# Exploring a nanobody's interface with a BrnT family toxin

The target is a BrnT family toxin from Cyanophyceae: MTIFMQFREFDWDQSKRYSNIEKHRIDFAAVPPIFDGHCLIREDNRQDYQEIRMCLLGQLNGIICYVVYTIRGETCRLISARRANERERRKYQESIPQDGDC

The starting nanobody, numbered sequentially along its chain: EVQLLESGGGEVQPGGSLRLSCAASGFTLRKYWTSWYRQAPGKQREWVSTISIRGFTFYAESVKGRFTISRDNAKNTLYLQMSSLRAEDTAVYYCARLEMIDGWVLRQRNHVWGQGTLVTVKP

A model of the two together, with the target as the first chain:
């Protein structure tokens, strides 16, 4: 298995979960499968020497989402999740390997 | 031409230590996420450790606390310091440059790989 940073568990702050549902209509509890498919990751722009923050673009039930998380051991802590904007969706689509010519 | 060349493998007693090196050429190591993987005989290649562009380090649970990834940007070389070695650490170790598009890392594939270096932990 060549996938790095696989997580055994996911957690979150419950008040953040509920605000994310209100604001973005995405429940953190439904997000973990996004890590099983094609996804892009990068470090968050802000520096945090004690805890890294990561950004992810991935697909959840046919919808491309932008997820912010941090890593605590084997646990992925979800911080926010929203639908990707148009620019982010284009970036995700460009990253998908082309079939057919090879 | 982009190349990765691993060295430093060998035989070691249980509880021993080794330092693996991965010399990169054809690209600047600091500008990419880079990783170590390993493959034991008859098993799939598995992730060991990753260092990000900013220098954050990540480890598989099986090696956490025993292995340390680092890099020397002046020498364009990635390192894996292994300690408290166990029989299950016996494998061919590969370094990899992770595939990136506009600063985003693809988690799953099309990495540039080295040829590997064998680590054997004696019974």
């Amino acid at each position: 298995m060549t996938i790095f940073m696989q997580f055994r568990e996911f957690d979150w702050d419950q008040s953040k979960r509920y605000s994310n549902i209100e604001k973005h209509r995405i429940d953190f509890a439904a997000v973990p499968p996004i890590f099983d498919g094609h996804c892009l990751i990068r470090e968050d722009n802000r520096q945090d020497y004690q805890e890294i923050r990561m950004c992810l673009l991935g697909q959840l039930n046919g919808i491309i989402c932008y997820v912010v998380y941090t890593i605590r051991g084997e646990t992925c802590r979800l911080i926010s999740a929203r639908r990707a904007n148009e620019r982010e969706r284009r970036k995700y689509q460009e990253s998908i390997p082309q079939d057919g010519d090879c | 031409e982009v190349q990765l060349l691993e060295s430093g493998g060998g035989e070691v007693q249980p509880g021993g230590s080794l330092r693996l090196s991965c010399a990169a050429s054809g690209f600047t190591l600091r500008k990419y996420w880079t990783s170590w993987y390993r493959q034991a005989p008859g098993k799939q290649r598995e992730w060991v450790s990753t260092i990000s562009i900013r220098g954050f380090t990540f480890y598989a649970e099986s090696v956490k606390g025993r292995f340390t990834i680092s890099r020397d940007n002046a020498k364009n070389t990635l390192y894996l310091q292994m300690s408290s070695l166990r029989a299950e650490d016996t494998a061919v170790y590969y370094c990899a440059r992770l595939e990136m598009i506009d600063g985003w890392v693809l988690r799953q594939r099309n990495h540039v790989w080295g040829q590997g270096t064998l680590v054997t932990v004696k019974p």

Every structure and outcome here comes from comparing computed predictions, and none is measured.

## 1. W104V and R107Y

Q: Where does the W104V/R107Y mutant stand relative to its parent, the starting nanobody, in binding the target?

A: It is predicted to be far behind. In the parent's CDR3 loop, Trp104 lies against a broad target patch including Leu40, Leu56, Leu57 and Tyr66, while Arg107 hydrogen-bonds to the backbone of target Phe4 and Phe35. The mutant cannot be placed reliably on the toxin, and neither replacement can be blamed alone.

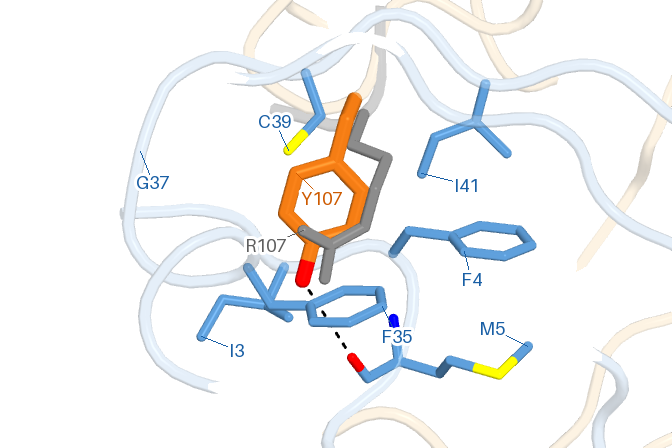
R107Y, with the old side chain in gray, the new one in orange, and target residues including Phe4, Phe35 and Cys39 in blue. Dashes in these pictures mark polar contacts in a single prediction; the text goes by what most predictions agree on, which may be fewer bonds.

## 2. F56N

Q: With F56N, is binding tightened or loosened?

A: Tightened, by the look of the prediction. In CDR2, Phe56 rests against target Ile52. Asparagine keeps that contact and adds a hydrogen bond to target Glu43, although the nanobody's backbone at Ile53 and Arg54 stops bonding to that glutamate. An amide probably suits the nearby carboxylate better than a nonpolar ring does. This mutant becomes the parent.

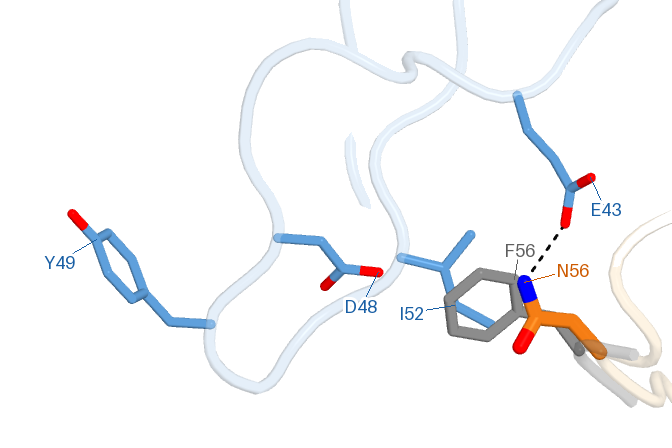
F56N beside target Glu43, Asp48, Tyr49 and Ile52.

## 3. V105Y

Q: Would the V105Y mutant outcompete the parent for the target?

A: No, it is predicted to lose badly. This CDR3 position keeps its backbone hydrogen bond with target Ile41, but its packing shifts from target Phe4 to Ile41, and neighboring Trp104 loses target Tyr66. Tyrosine may unsettle how the loop sits.

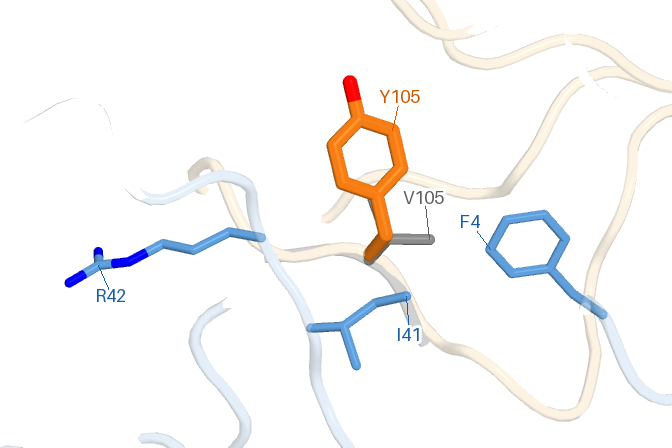
V105Y with target Phe4, Ile41 and Arg42.

## 4. L106I, R107K and R109E

Q: Does the L106I/R107K/R109E mutant hold the target more tightly?

A: Yes, according to the prediction. In CDR3, Ile106 keeps target Leu40 and Ser95 but gives up His38. Lys107 preserves the bonds to the backbone of target Phe35 and Cys39, and trades Phe4 for Met5. Position 109 only grazes the toxin before and after. The contacts single out no cause, and all three replacements are carried forward.

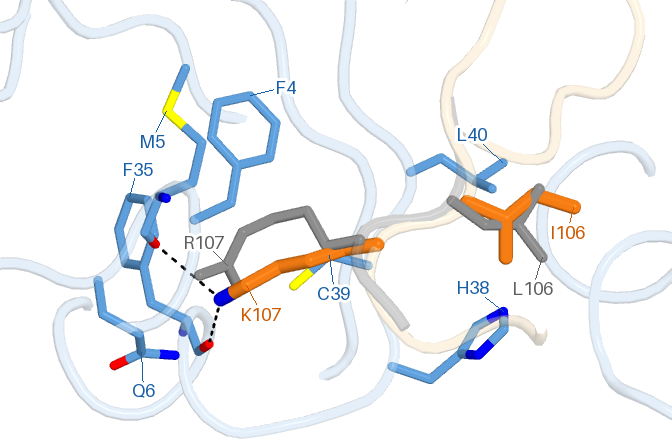
R107K and L106I near target Met5, Phe35, Cys39 and Leu40.

## 5. V105F and Q108G

Q: Is pairing V105F with Q108G harmful or helpful to the complex?

A: Helpful, as modelled. Val105 touches only target Ile41, whereas Phe105 also reaches Phe4 and Met5. Gly108 gives up glutamine's hydrogen bonds to the backbone of target Gly37 and Cys39. A ring without tyrosine's hydroxyl may suit this greasy patch, though the second replacement and the different parent cloud the comparison with V105Y. This mutant is the new parent.

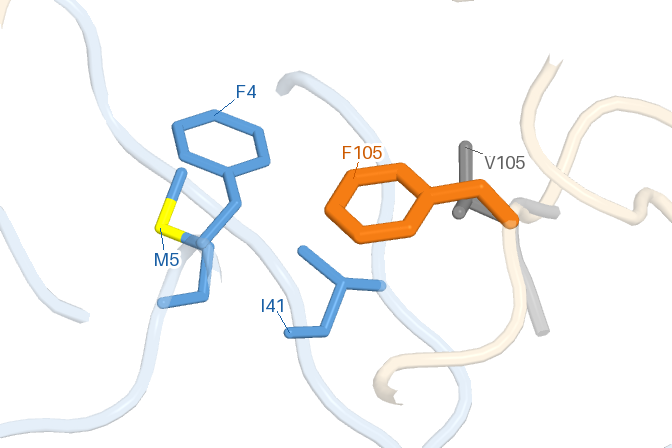
V105F with target Phe4, Met5 and Ile41.

## 6. L98I, I101V and I106P

Q: Would the L98I/I101V/I106P mutant bind more weakly than the parent, or more strongly?

A: Much more weakly, the prediction suggests. In the parent's CDR3, Leu98 skims target Phe4, Ile101 meets target Leu40, Glu94 and Ser95, and Ile106 meets target His38 and Leu40. No reliable arrangement emerges for the mutant. Proline might distort a stretch that pairs with the toxin's backbone, but its effect is not isolated.

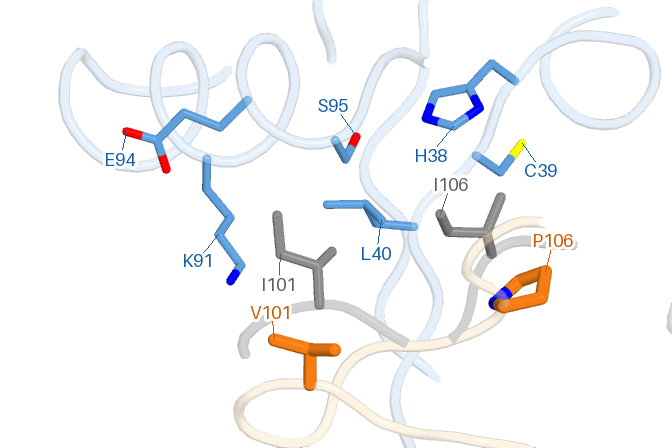
I106P and I101V near target His38, Leu40, Glu94 and Ser95.

## 7. W104E and F105I

Q: Where does the W104E/F105I mutant stand against the parent?

A: Far behind in predicted binding. Glu104 forms salt bridges with target Arg42 and Lys91 but abandons the hydrophobic patch that tryptophan covers, and Ile105 loses target Met5. The new charge pairs apparently cannot repay the lost packing.

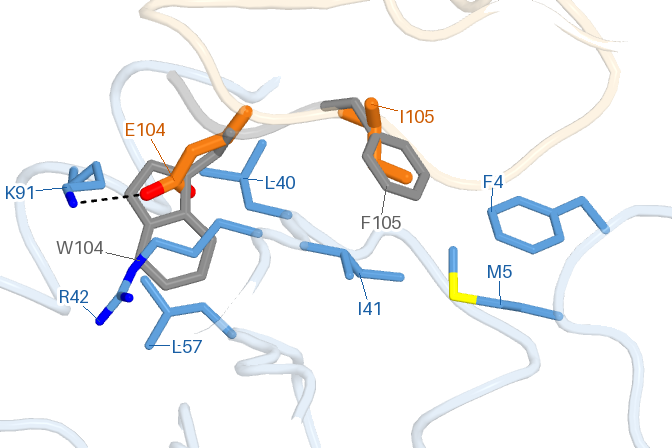
W104E and F105I among target Met5, Leu40, Arg42 and Lys91.

## 8. K107V

Q: Does K107V tighten or loosen binding?

A: It loosens predicted binding greatly. Lys107 hydrogen-bonds to target Gln6 and the backbone of Phe35. Valine keeps the backbone pairing with target Cys39 but loses both of those bonds, suggesting that this site needs a long side chain with a hydrogen bond donor at its tip.

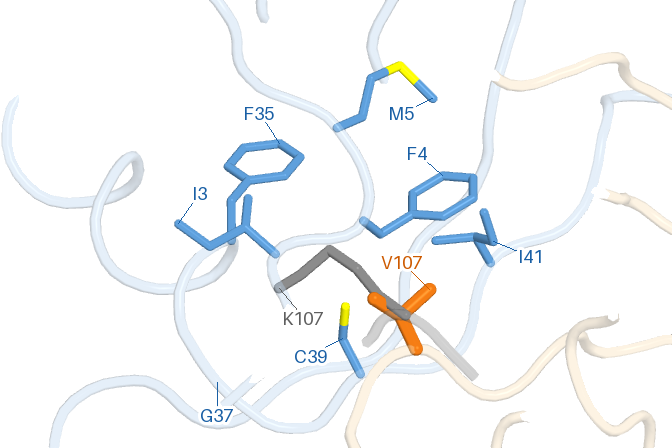
K107V with target Phe4, Met5, Phe35 and Cys39.

## 9. D102G

Q: Would the D102G mutant outcompete the parent?

A: Plausibly not; the predictions look evenly matched. Glycine removes the salt bridge between Asp102 in CDR3 and Lys91 on a target helix. That pair seems to contribute little, perhaps because water competes for both charges. The parent keeps Asp102.

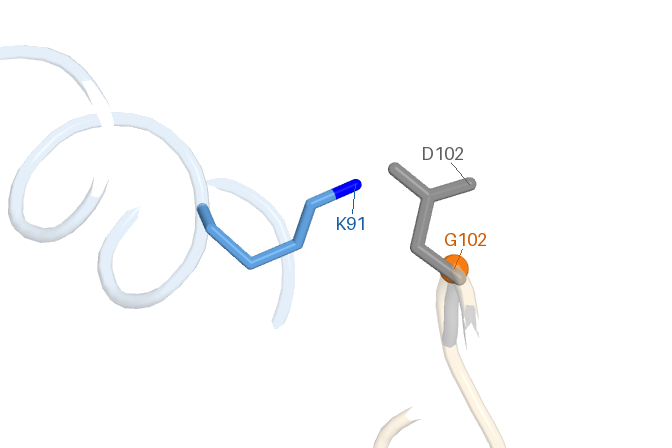
D102G beside target Lys91.

## 10. S52Y, F58L and W104L

Q: Does the S52Y/F58L/W104L mutant hold on more tightly?

A: No, its predicted grip loosens sharply. In CDR2, Tyr52 exchanges serine's hydrogen bond to target Glu43 for packing against target Ile52 and Met54, while Leu58 loses target Phe4, Met5, Ile52 and Met54. Leu104 reaches only target Leu40, Ile41 and Arg42. Shrinking two aromatic side chains plausibly leaves too much surface uncovered, though any of the three replacements could contribute.

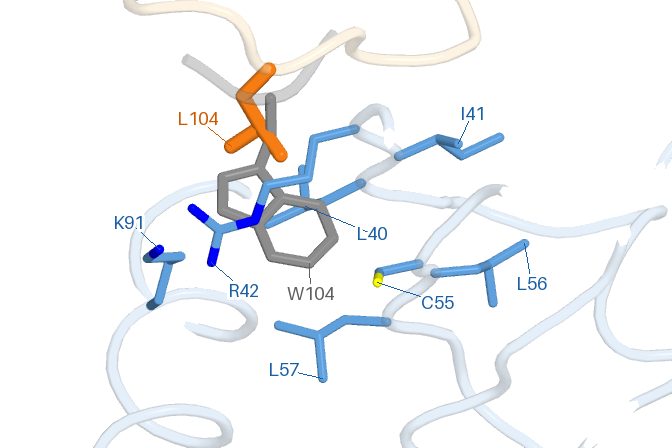
W104L with target Leu40, Ile41, Arg42 and Leu57.

## 11. F58L, I101F and G108L

Q: Are F58L, I101F and G108L together harmful or helpful?

A: Very harmful, as computed. Phe101 adds contact with target Lys91 and Leu108 settles against target Ile3, but Leu58 loses target Met5 and Met54, and Ile106 slips off target Leu40. The added bulk may shift CDR3 while the smaller leucine thins the packing of CDR2.

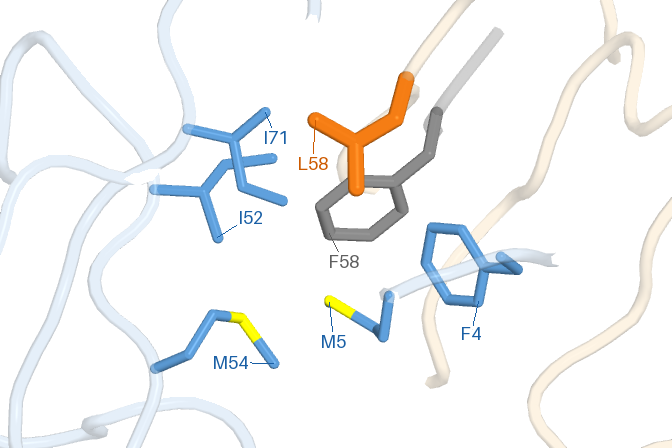
F58L among target Phe4, Met5, Ile52, Met54 and Ile71.

## 12. W33P

Q: Would the W33P mutant bind more weakly or more strongly?

A: Far more weakly, by the prediction. Trp33 in CDR1 lies against target Phe4, Glu43 and Met54, while proline makes no lasting contact. The nanobody's Phe58 also loses both target methionines, so the tryptophan probably supports the surrounding interface as well.

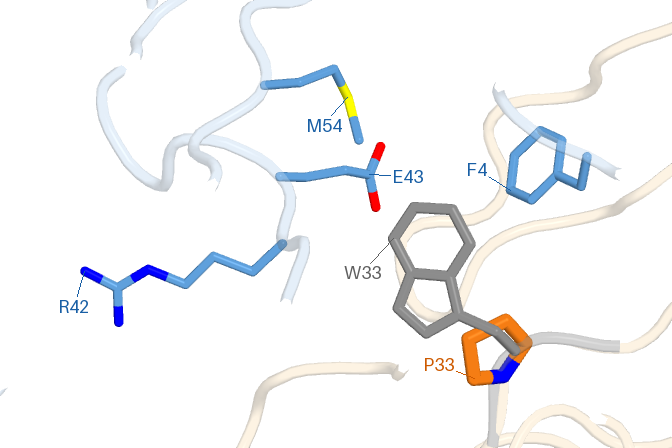
W33P with target Phe4, Arg42, Glu43 and Met54.

## 13. N56D and W104Y

Q: How does the N56D/W104Y mutant compare with the parent?

A: Its predicted binding trails by a wide margin. Asp56 puts a negative charge beside target Glu43, where asparagine offers a hydrogen bond. Tyr104 bonds to target Arg42 but loses Ile41, Cys55, Leu56, Leu57 and Tyr66. Repulsion and reduced coverage are both plausible causes.

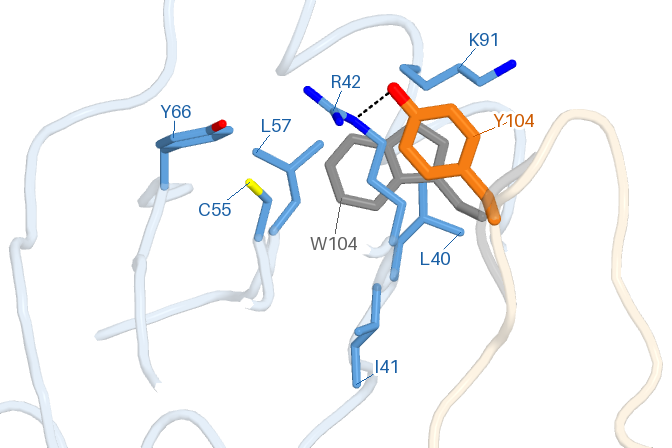
W104Y near target Leu40, Arg42, Leu57 and Tyr66.

## 14. E109W

Q: With E109W, is binding tightened or loosened?

A: Seemingly neither, as modelled. Glu109 touches target Ile3, and tryptophan adds target Met1, while two contacts elsewhere in CDR3 drop away. This spot beside the toxin's N-terminus appears tolerant of very different side chains. The parent keeps Glu109.

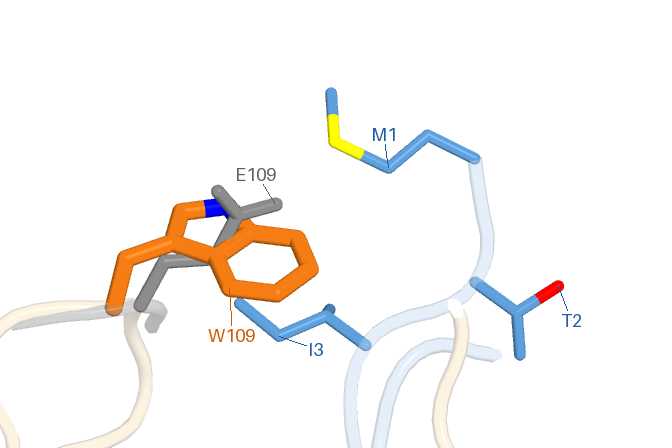
E109W beside target Met1, Thr2 and Ile3.

## 15. D102N and F105E

Q: Would the D102N/F105E mutant beat the parent in a contest for the target?

A: No, it is expected to lose heavily. Asn102 drops the salt bridge to target Lys91. Glu105 keeps its backbone bond but loses all packing against target Phe4, Met5 and Ile41. Since D102G removes the same bridge with little effect, placing a charge at the hydrophobic patch is the likelier cause.

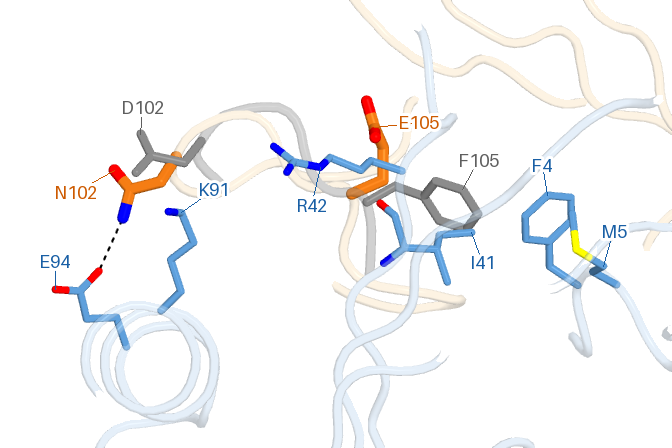
F105E and D102N with target Phe4, Met5, Ile41 and Lys91.

## 16. W33R and D102Y

Q: Does the W33R/D102Y mutant grip the target more tightly?

A: No, its computed grip is far looser, and its placement is too uncertain to read contacts from. Given the results for W33P and D102G, losing Trp33 is the stronger suspect, although a bulky Tyr102 could also interfere.

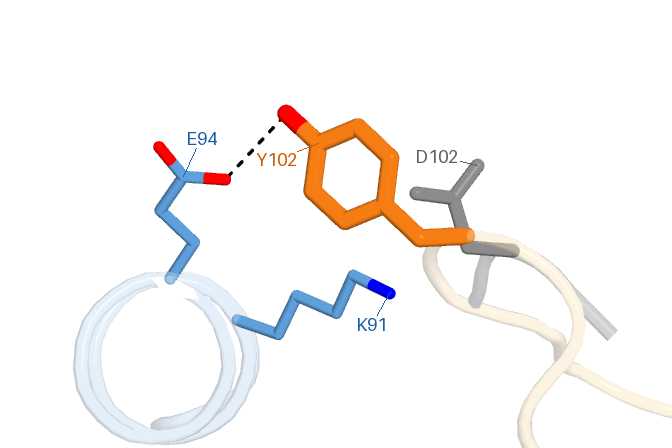
D102Y near target Lys91 and Glu94.

## 17. S52Y and F58Y

Q: Do S52Y and F58Y harm or help the complex?

A: They are predicted to harm it greatly. Tyr52 spreads over target Phe4, Ile52, Met54 and Ile71, the surface Phe58 covers in the parent, while Tyr58 retains only target Ile52 and Ile71. Nanobody positions 52 and 56 stop hydrogen-bonding to target Glu43, though Trp33 and Ile53 start. The two tyrosines may be competing for one patch.

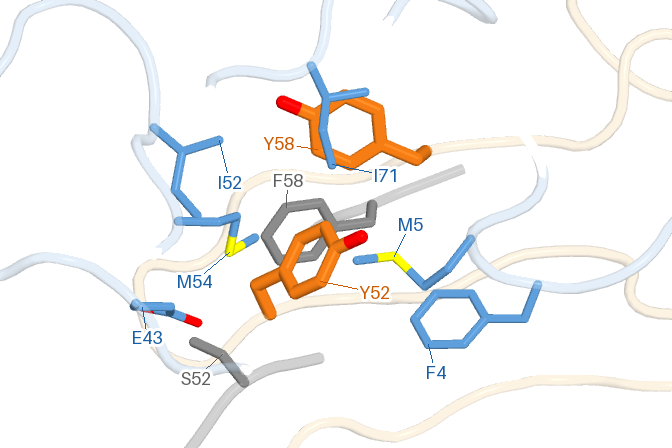
F58Y and S52Y among target Phe4, Glu43, Ile52, Met54 and Ile71.

## What this target wants

The best design carries F56N, V105F, L106I, R107K, Q108G and R109E. Its interface is modelled with confidence, and its predicted binding is far better than that of the starting nanobody.

Its sequence: EVQLLESGGGEVQPGGSLRLSCAASGFTLRKYWTSWYRQAPGKQREWVSTISIRGNTFYAESVKGRFTISRDNAKNTLYLQMSSLRAEDTAVYYCARLEMIDGWFIKGENHVWGQGTLVTVKP

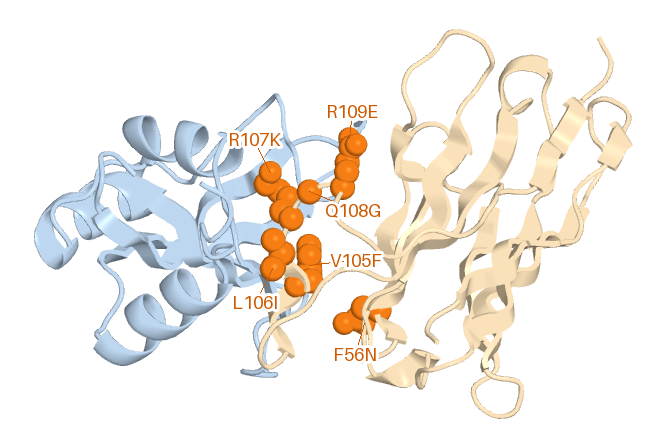
The final complex, with the target in pale blue, the nanobody in pale orange and the side chains that differ from the start as orange spheres.

The predictions favor large aromatic side chains on the toxin's hydrophobic surfaces. The nanobody's Trp104 covers the patch around target Leu40 and Leu57, while its Trp33, Phe58 and Phe105 gather around target Phe4. Every mutant that replaces Trp104 or Phe58 fares much worse, although neither is ever replaced alone.

They also favor well-placed hydrogen bonds. Small, neutral Ser52 and Asn56 meet target Glu43, and a long donor such as Lys107 reaches the backbone of target Phe35. The nanobody's backbone at 105 and 107 pairs with target Ile41 and Cys39.

Nanobody positions 102 and 109 appear to leave room for variation. The predictions argue against proline at 33, tyrosine at 105 and valine at 107. With less certainty, because these replacements come in combinations, they also argue against acidic residues at 56, 104 or 105, bulk at 52, proline at 106 and smaller side chains at 58 or 104.